User: The target is a Myb-like domain-containing protein from Pleurodeles waltl: MDVPRGAGERAPAFTQEELEKLVEGVLPLYGRLYGRPEVQVSTHQRRAHWHAIAKEVWTLGVYNRQSTHCRKRWEDRRRWARKITEALLGKSSQSGRGDRRALTPLMRRILAVAYPDMDGRLKATQQSQGGTHRPYFCLEG

The starting binder is a nanobody: EVQLVESGGGLVQAGGSLRLSCVASGITVSTSALAWYRQPPGNERDWVATIFKSITIYADSVKGRFTVSRDNAKNTLYLQMNSLEPEDTATYYCWDEVRGIWGQGTLVTVSS

Here is the predicted structure of the unmutated complex.
Amino acid sequence: MDVPRGAGERAPAFTQEELEKLVEGVLPLYGRLYGRPEVQVSTHQRRAHWHAIAKEVWTLGVYNRQSTHCRKRWEDRRRWARKITEALLGKSSQSGRGDRRALTPLMRRILAVAYPDMDGRLKATQQSQGGTHRPYFCLEG
Amino acid sequence: EVQLVESGGGLVQAGGSLRLSCVASGITVSTSALAWYRQPPGNERDWVATIFKSITIYADSVKGRFTVSRDNAKNTLYLQMNSLEPEDTATYYCWDEVRGIWGQGTLVTVSS
């Protein structure tokens, strides 16, 4: 028995390219959306920023996302980055290289902007754990 | 280090035009998230326009009258202001979001 199409009428999942475009649109505007009162814009103006971000994501031509869905997806990614980092700092994550790879470079950029205290704590933990520092082939000089 | 220097302010009649400049050093204007804000006399600072990559957004009060643009060779951000009104009187500031840096401001006075 075929599943009715109505159950699957929601927008398709964001592709990795769309997620990258979304995050790259949000991070440079973070203060206007979520930051201090001196730079924060009004609720109406925030909607204008989200519409512009959604249009930027649409330049990929994958799917014409509503601005509210872009905002929700961003907030989900920000929440995920926070939760993964909390697990790493609390040592509740699985050990090994897989755990470090669960926090993607994109998520690390989110942390640096949205949760700078947690980002700093994570970096301090990585510097003190193992005592290894950088691999030799990555030394710059 | 990063510096933003605004210029181009002055006295202009209502209906007139002005172009403000924000010369940047220590950052690349073409890849930076930048904005124009203004502070009317006796009032709080208000957002005017945002530019980053293909994103350009204007406050409703200036939409259709103001245009933001860049000159990458001069590493300069512009604000073209047309059809100026007395309510546009303010000190105008350039803002770099990522570094949290303001310029010194340039005063625009629109006389009726």

How does it sit?

Advisor: Every structure and outcome here is computed, and none comes from an assay. Numbering is sequential along each chain.

The binder's Ala33 in CDR1 and Phe52 in CDR2 rest on the target's loop residue Pro28. More of CDR2 lies along the target helix carrying Ala48, His49, Ala52 and Glu56. CDR3 reaches the target's Arg32 and Val39, and the framework's Tyr37, Trp47 and Asp60 add contacts.

User: The first trial is p.Glu97Gln in CDR3. Glu97 packs against the target's Pro28, Leu29 and Gly31, hydrogen-bonds to Gly31's backbone and forms a salt bridge with Arg32. Is the edit beneficial, detrimental or neutral?

Advisor: Detrimental, by prediction, so the starting design remains the parent, the best so far. The variant has no reliable pose. Glutamine keeps the shape but drops the charge, suggesting the salt bridge matters.

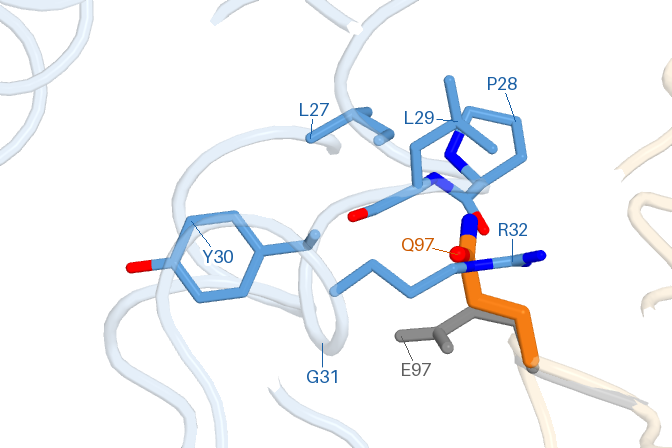
p.Glu97Gln on the parent's pose near target residues Pro28 to Arg32, with the old side chain gray, the new orange and the target blue. The close-ups each come from a single predicted structure, whose polar contacts are dashed; the description keeps to bonds found in a majority of the models.

User: Gly100 in CDR3 makes no lasting target contact. Does p.Gly100Ala make the binder stick better?

Advisor: Yes, predicted binding improves greatly, and this becomes the parent. Ala100 meets the target's Glu38, while the binder's Trp95 gains Arg36 and Glu38, and Ile55 gains Leu29. The binder's Tyr37 and Thr50 each lose a hydrogen bond, and Trp47 leaves Val41. The methyl may fill a small gap and steady the loop.

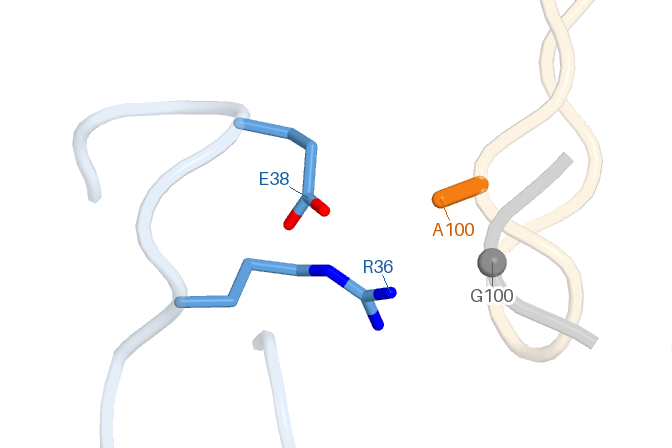
p.Gly100Ala beside the target's Arg36 and Glu38.

User: Phe52 lies against the target's Pro28 and Leu29. Does p.Phe52Leu help or harm?

Advisor: It harms predicted binding badly and is dropped. No convincing pose emerges. A flat aromatic ring probably covers proline better than a branched chain can.

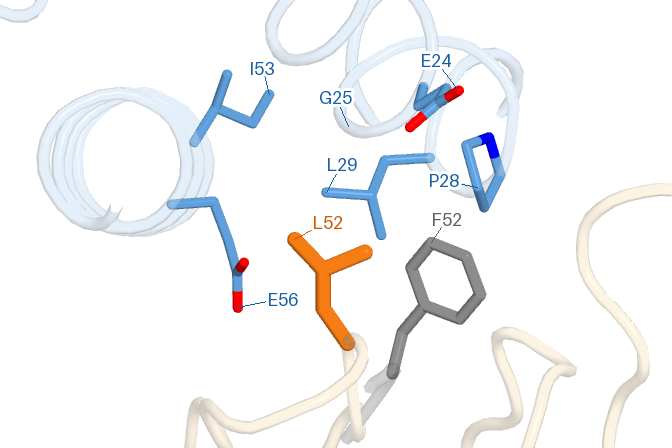
p.Phe52Leu near the target's Pro28 and Leu29.

User: Ala100 touches the target's Glu38. How does p.Ala100Tyr change affinity?

Advisor: Predicted affinity falls sharply, so alanine stays. The binder cannot be placed with confidence, perhaps because the ring is too bulky here.

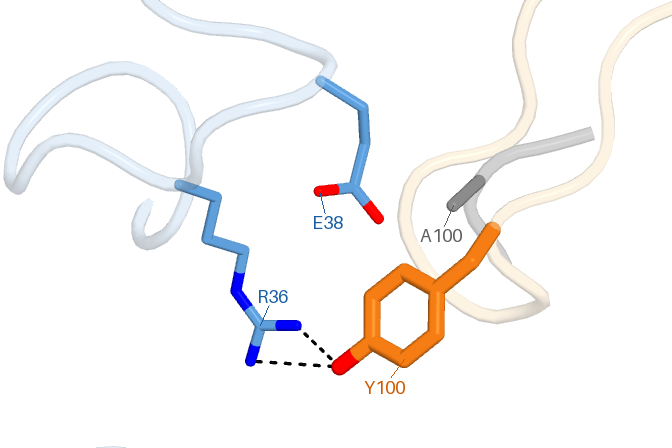
p.Ala100Tyr beside the target's Arg36 and Glu38.

User: Glu97 now contacts the target's Arg32 and forms a salt bridge with Arg36, while its neighbor Val98 touches Pro28. Do p.Glu97Tyr and p.Val98Pro together improve or spoil binding?

Advisor: They are predicted to spoil it severely, and neither is kept. The pose is uncertain. Lost charge or a proline-constrained backbone could be responsible, but the pair cannot be separated.

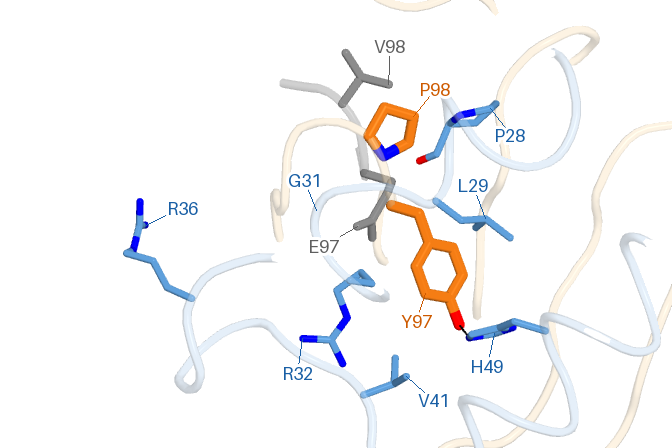
p.Glu97Tyr and p.Val98Pro near the target's Pro28, Arg32 and Arg36.

User: Ser30 in CDR1 has no persistent target contact. Which label fits p.Ser30Arg: beneficial, detrimental or neutral?

Advisor: Beneficial in the prediction, and it joins the parent. Arg30 makes no persistent contact either, so the contacts leave the gain unexplained.

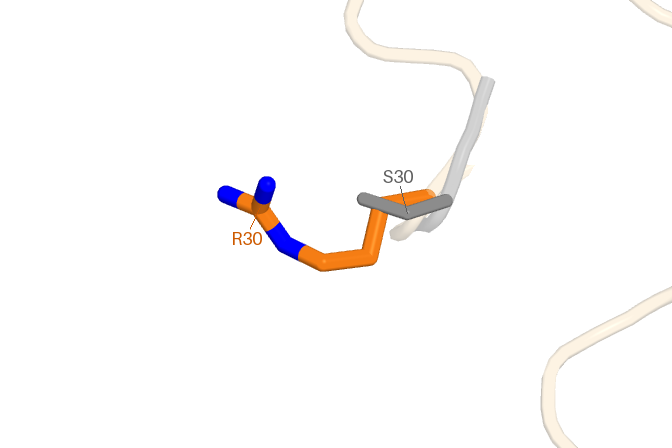
p.Ser30Arg, with no target residue close enough to draw.

User: Ala33 rests on the target's Pro28. Does p.Ala33Gly tighten binding?

Advisor: No, predicted binding weakens, and alanine is retained. Gly33 only grazes Pro28, so the methyl likely supplies useful nonpolar contact.

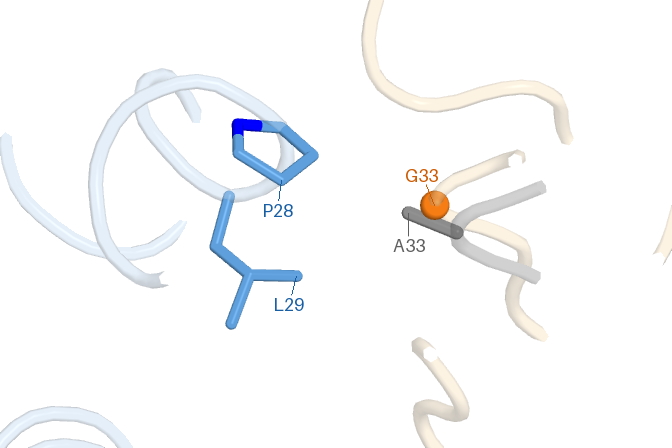
p.Ala33Gly beside the target's Pro28 and Leu29.

User: Ser54 in CDR2 hydrogen-bonds to the target's Glu56. Does p.Ser54Asn help or harm?

Advisor: The model predicts considerable harm, so the parent stands. Asn54 hardly reaches Glu56. Its larger amide may fit poorly against this helix.

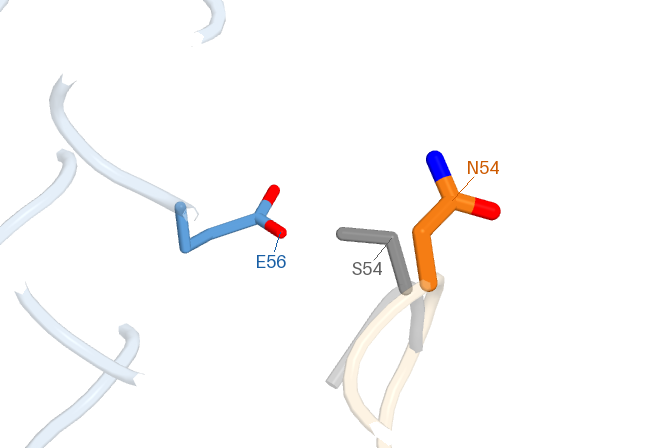
p.Ser54Asn beside the target's Glu56.

User: With Ser54 bonded to the target's Glu56 and Val98 on its Pro28, what do p.Ser54Lys and p.Val98Leu together do to affinity?

Advisor: They lower computed affinity greatly and are discarded. The binder shifts: Lys54 finds no stable partner, Leu98 lands on the target's Ala112 and Val113, and the binder's Lys53 approaches the like-charged Arg109. Either larger side chain might upset the original fit.

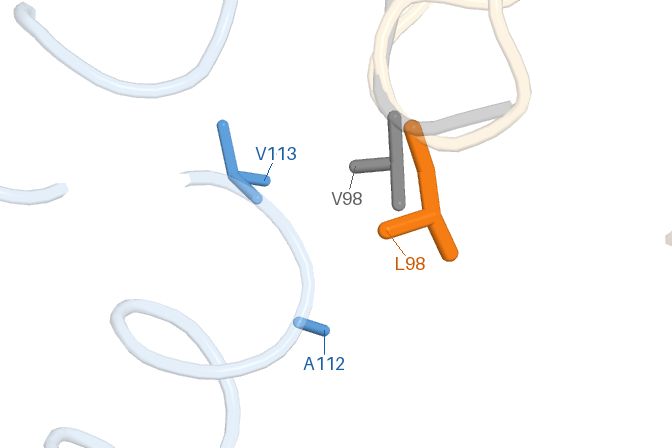
p.Val98Leu near the target's Ala112 and Val113, with the parent laid onto the variant's pose.

User: In CDR2, Thr56 has no regular target contact, and Ile57 lies on the target's Ala48, His49 and Ala52. Do p.Thr56Ile and p.Ile57Val improve or spoil binding?

Advisor: Together they improve predicted binding, and both carry forward. Val57 keeps Ala48 and His49, while Ile56 just brushes Ala52. The pair may sit more comfortably on the helix, though neither can be credited alone.

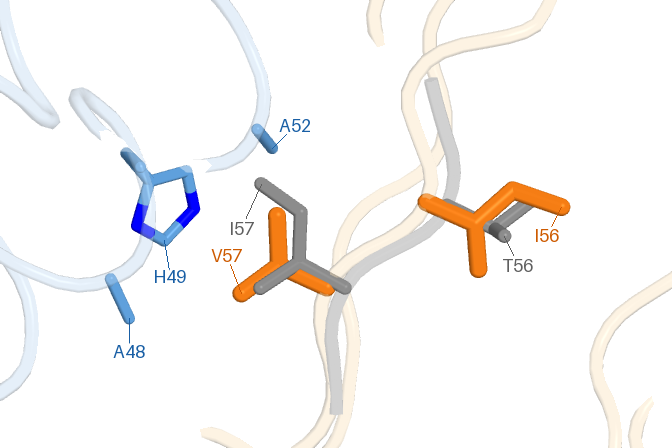
p.Thr56Ile and p.Ile57Val beside the target's Ala48, His49 and Ala52.

User: Phe52 covers the target's Pro28. Is p.Phe52Ile beneficial, detrimental or neutral?

Advisor: It is predicted to be strongly detrimental, so phenylalanine stays. As with leucine, there is no trustworthy pose, suggesting that hydrophobicity alone cannot replace the ring.

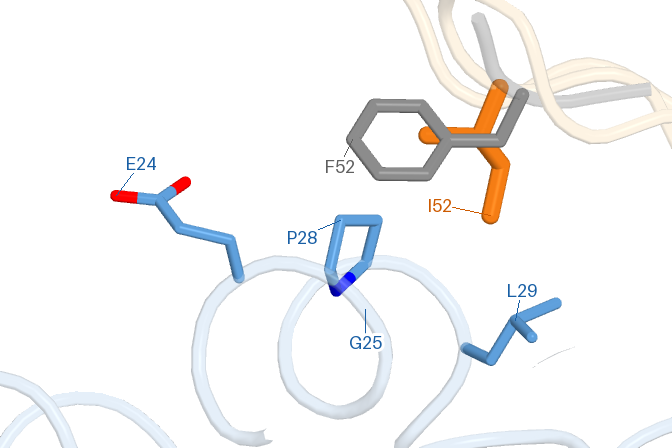
p.Phe52Ile near the target's Pro28 and Leu29.

User: Ser54 still hydrogen-bonds to the target's Glu56. Does p.Ser54Gly make the binder hold better?

Advisor: No, predicted binding stays roughly level, and the parent is unchanged. Gly54 scarcely touches Glu56. The binder's Ile55 gains Ala52, and Glu97 loses its bond to Arg32's backbone. Serine's hydrogen bond appears dispensable.

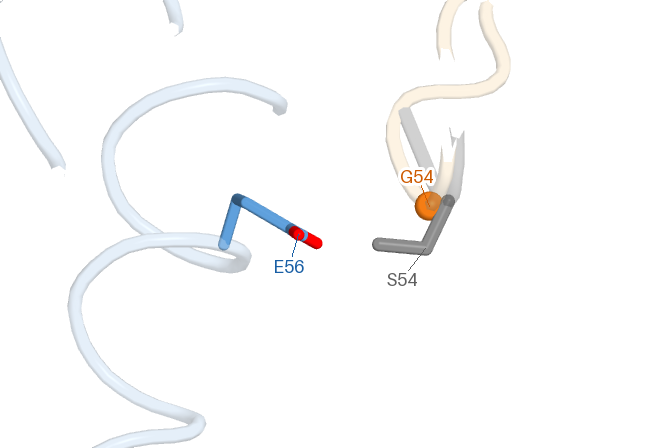
p.Ser54Gly beside the target's Glu56.

User: Ala100 sits against the target's Glu38. Does p.Ala100Lys help or harm?

Advisor: It harms modelled binding and is left out. Despite the opposite charge nearby, Lys100 makes no sustained contact. The binder's Trp95 loses Arg36, and Glu97 trades its packing and hydrogen bond at Arg32 for a salt bridge. Lysine is probably too long for this spot.

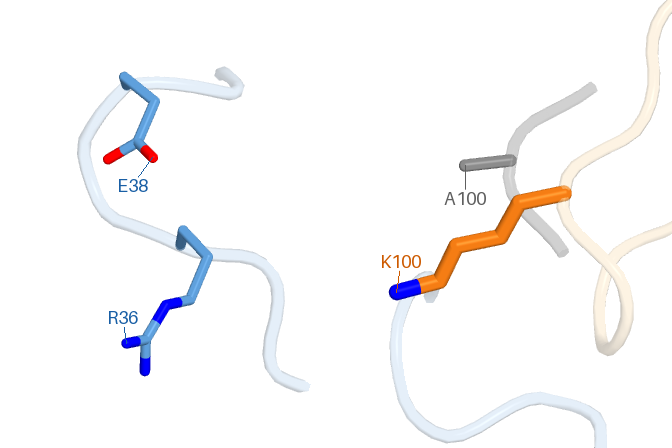
p.Ala100Lys beside the target's Arg36 and Glu38.

User: Thr50 in CDR2 touches and hydrogen-bonds to the target's His49. How does p.Thr50Tyr affect affinity?

Advisor: Expected affinity drops steeply, so threonine remains. Tyr50 contacts Leu29 and His49 but lacks the hydrogen bond. The binder's Ile55 loses Leu29, and Trp95 loses Arg36, so the ring may crowd the interface.

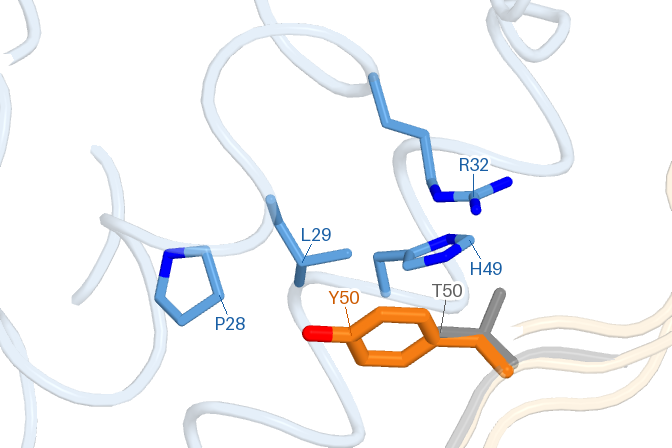
p.Thr50Tyr among the target's Pro28, Leu29, Arg32 and His49.

User: Does p.Ser54Thr, replacing the serine bonded to the target's Glu56, improve or spoil binding?

Advisor: Neither, by prediction, and serine is kept. Thr54 preserves the hydrogen bond. Alongside glycine and asparagine, this suggests that staying compact matters most here.

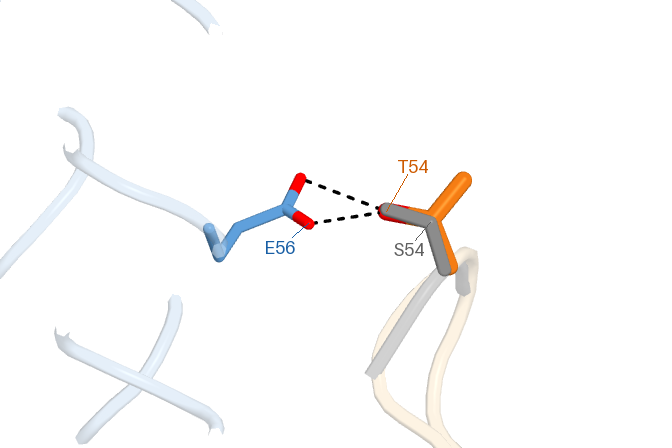
p.Ser54Thr beside the target's Glu56.

User: Which design is best overall, and what does this target want?

Advisor: The best carries p.Ser30Arg, p.Thr56Ile, p.Ile57Val and p.Gly100Ala. It is predicted to bind far better than the start, with a confidently modelled interface.

Its sequence is: EVQLVESGGGLVQAGGSLRLSCVASGITVRTSALAWYRQPPGNERDWVATIFKSIIVYADSVKGRFTVSRDNAKNTLYLQMNSLEPEDTATYYCWDEVRAIWGQGTLVTVSS

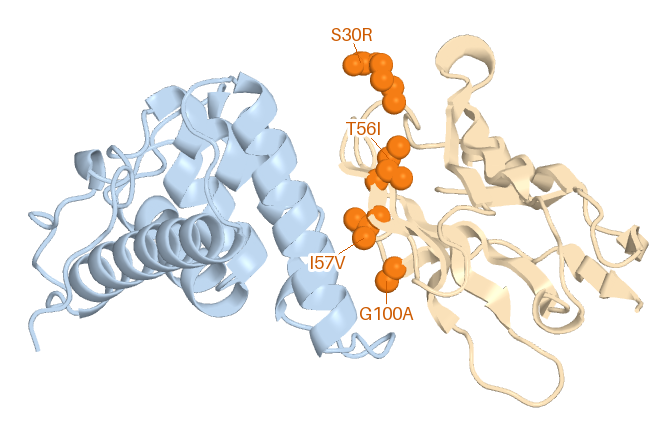
The final complex, with the target pale blue, the binder pale orange and the changed side chains as orange spheres.

The predictions favor covering the target's Pro28 with the binder's aromatic Phe52 and small Ala33, and placing acidic Glu97 by its Arg32 and Arg36. Against the target's Glu38, they prefer alanine at binder position 100. Along the target's helix, they favor Thr50 bonded to His49, a compact residue at 54 facing Glu56, and the nonpolar pair Ile56 and Val57. Arg30 is favored without a clear reason.

The binder's Tyr37, Trp47, Ile55, Asp60, Trp95 and Trp102 also carry the modelled interface, but no trial varies them. The predictions argue against removing the ring at 52, the methyl at 33 or the charge at 97, and against large side chains at 50, 54 or 100.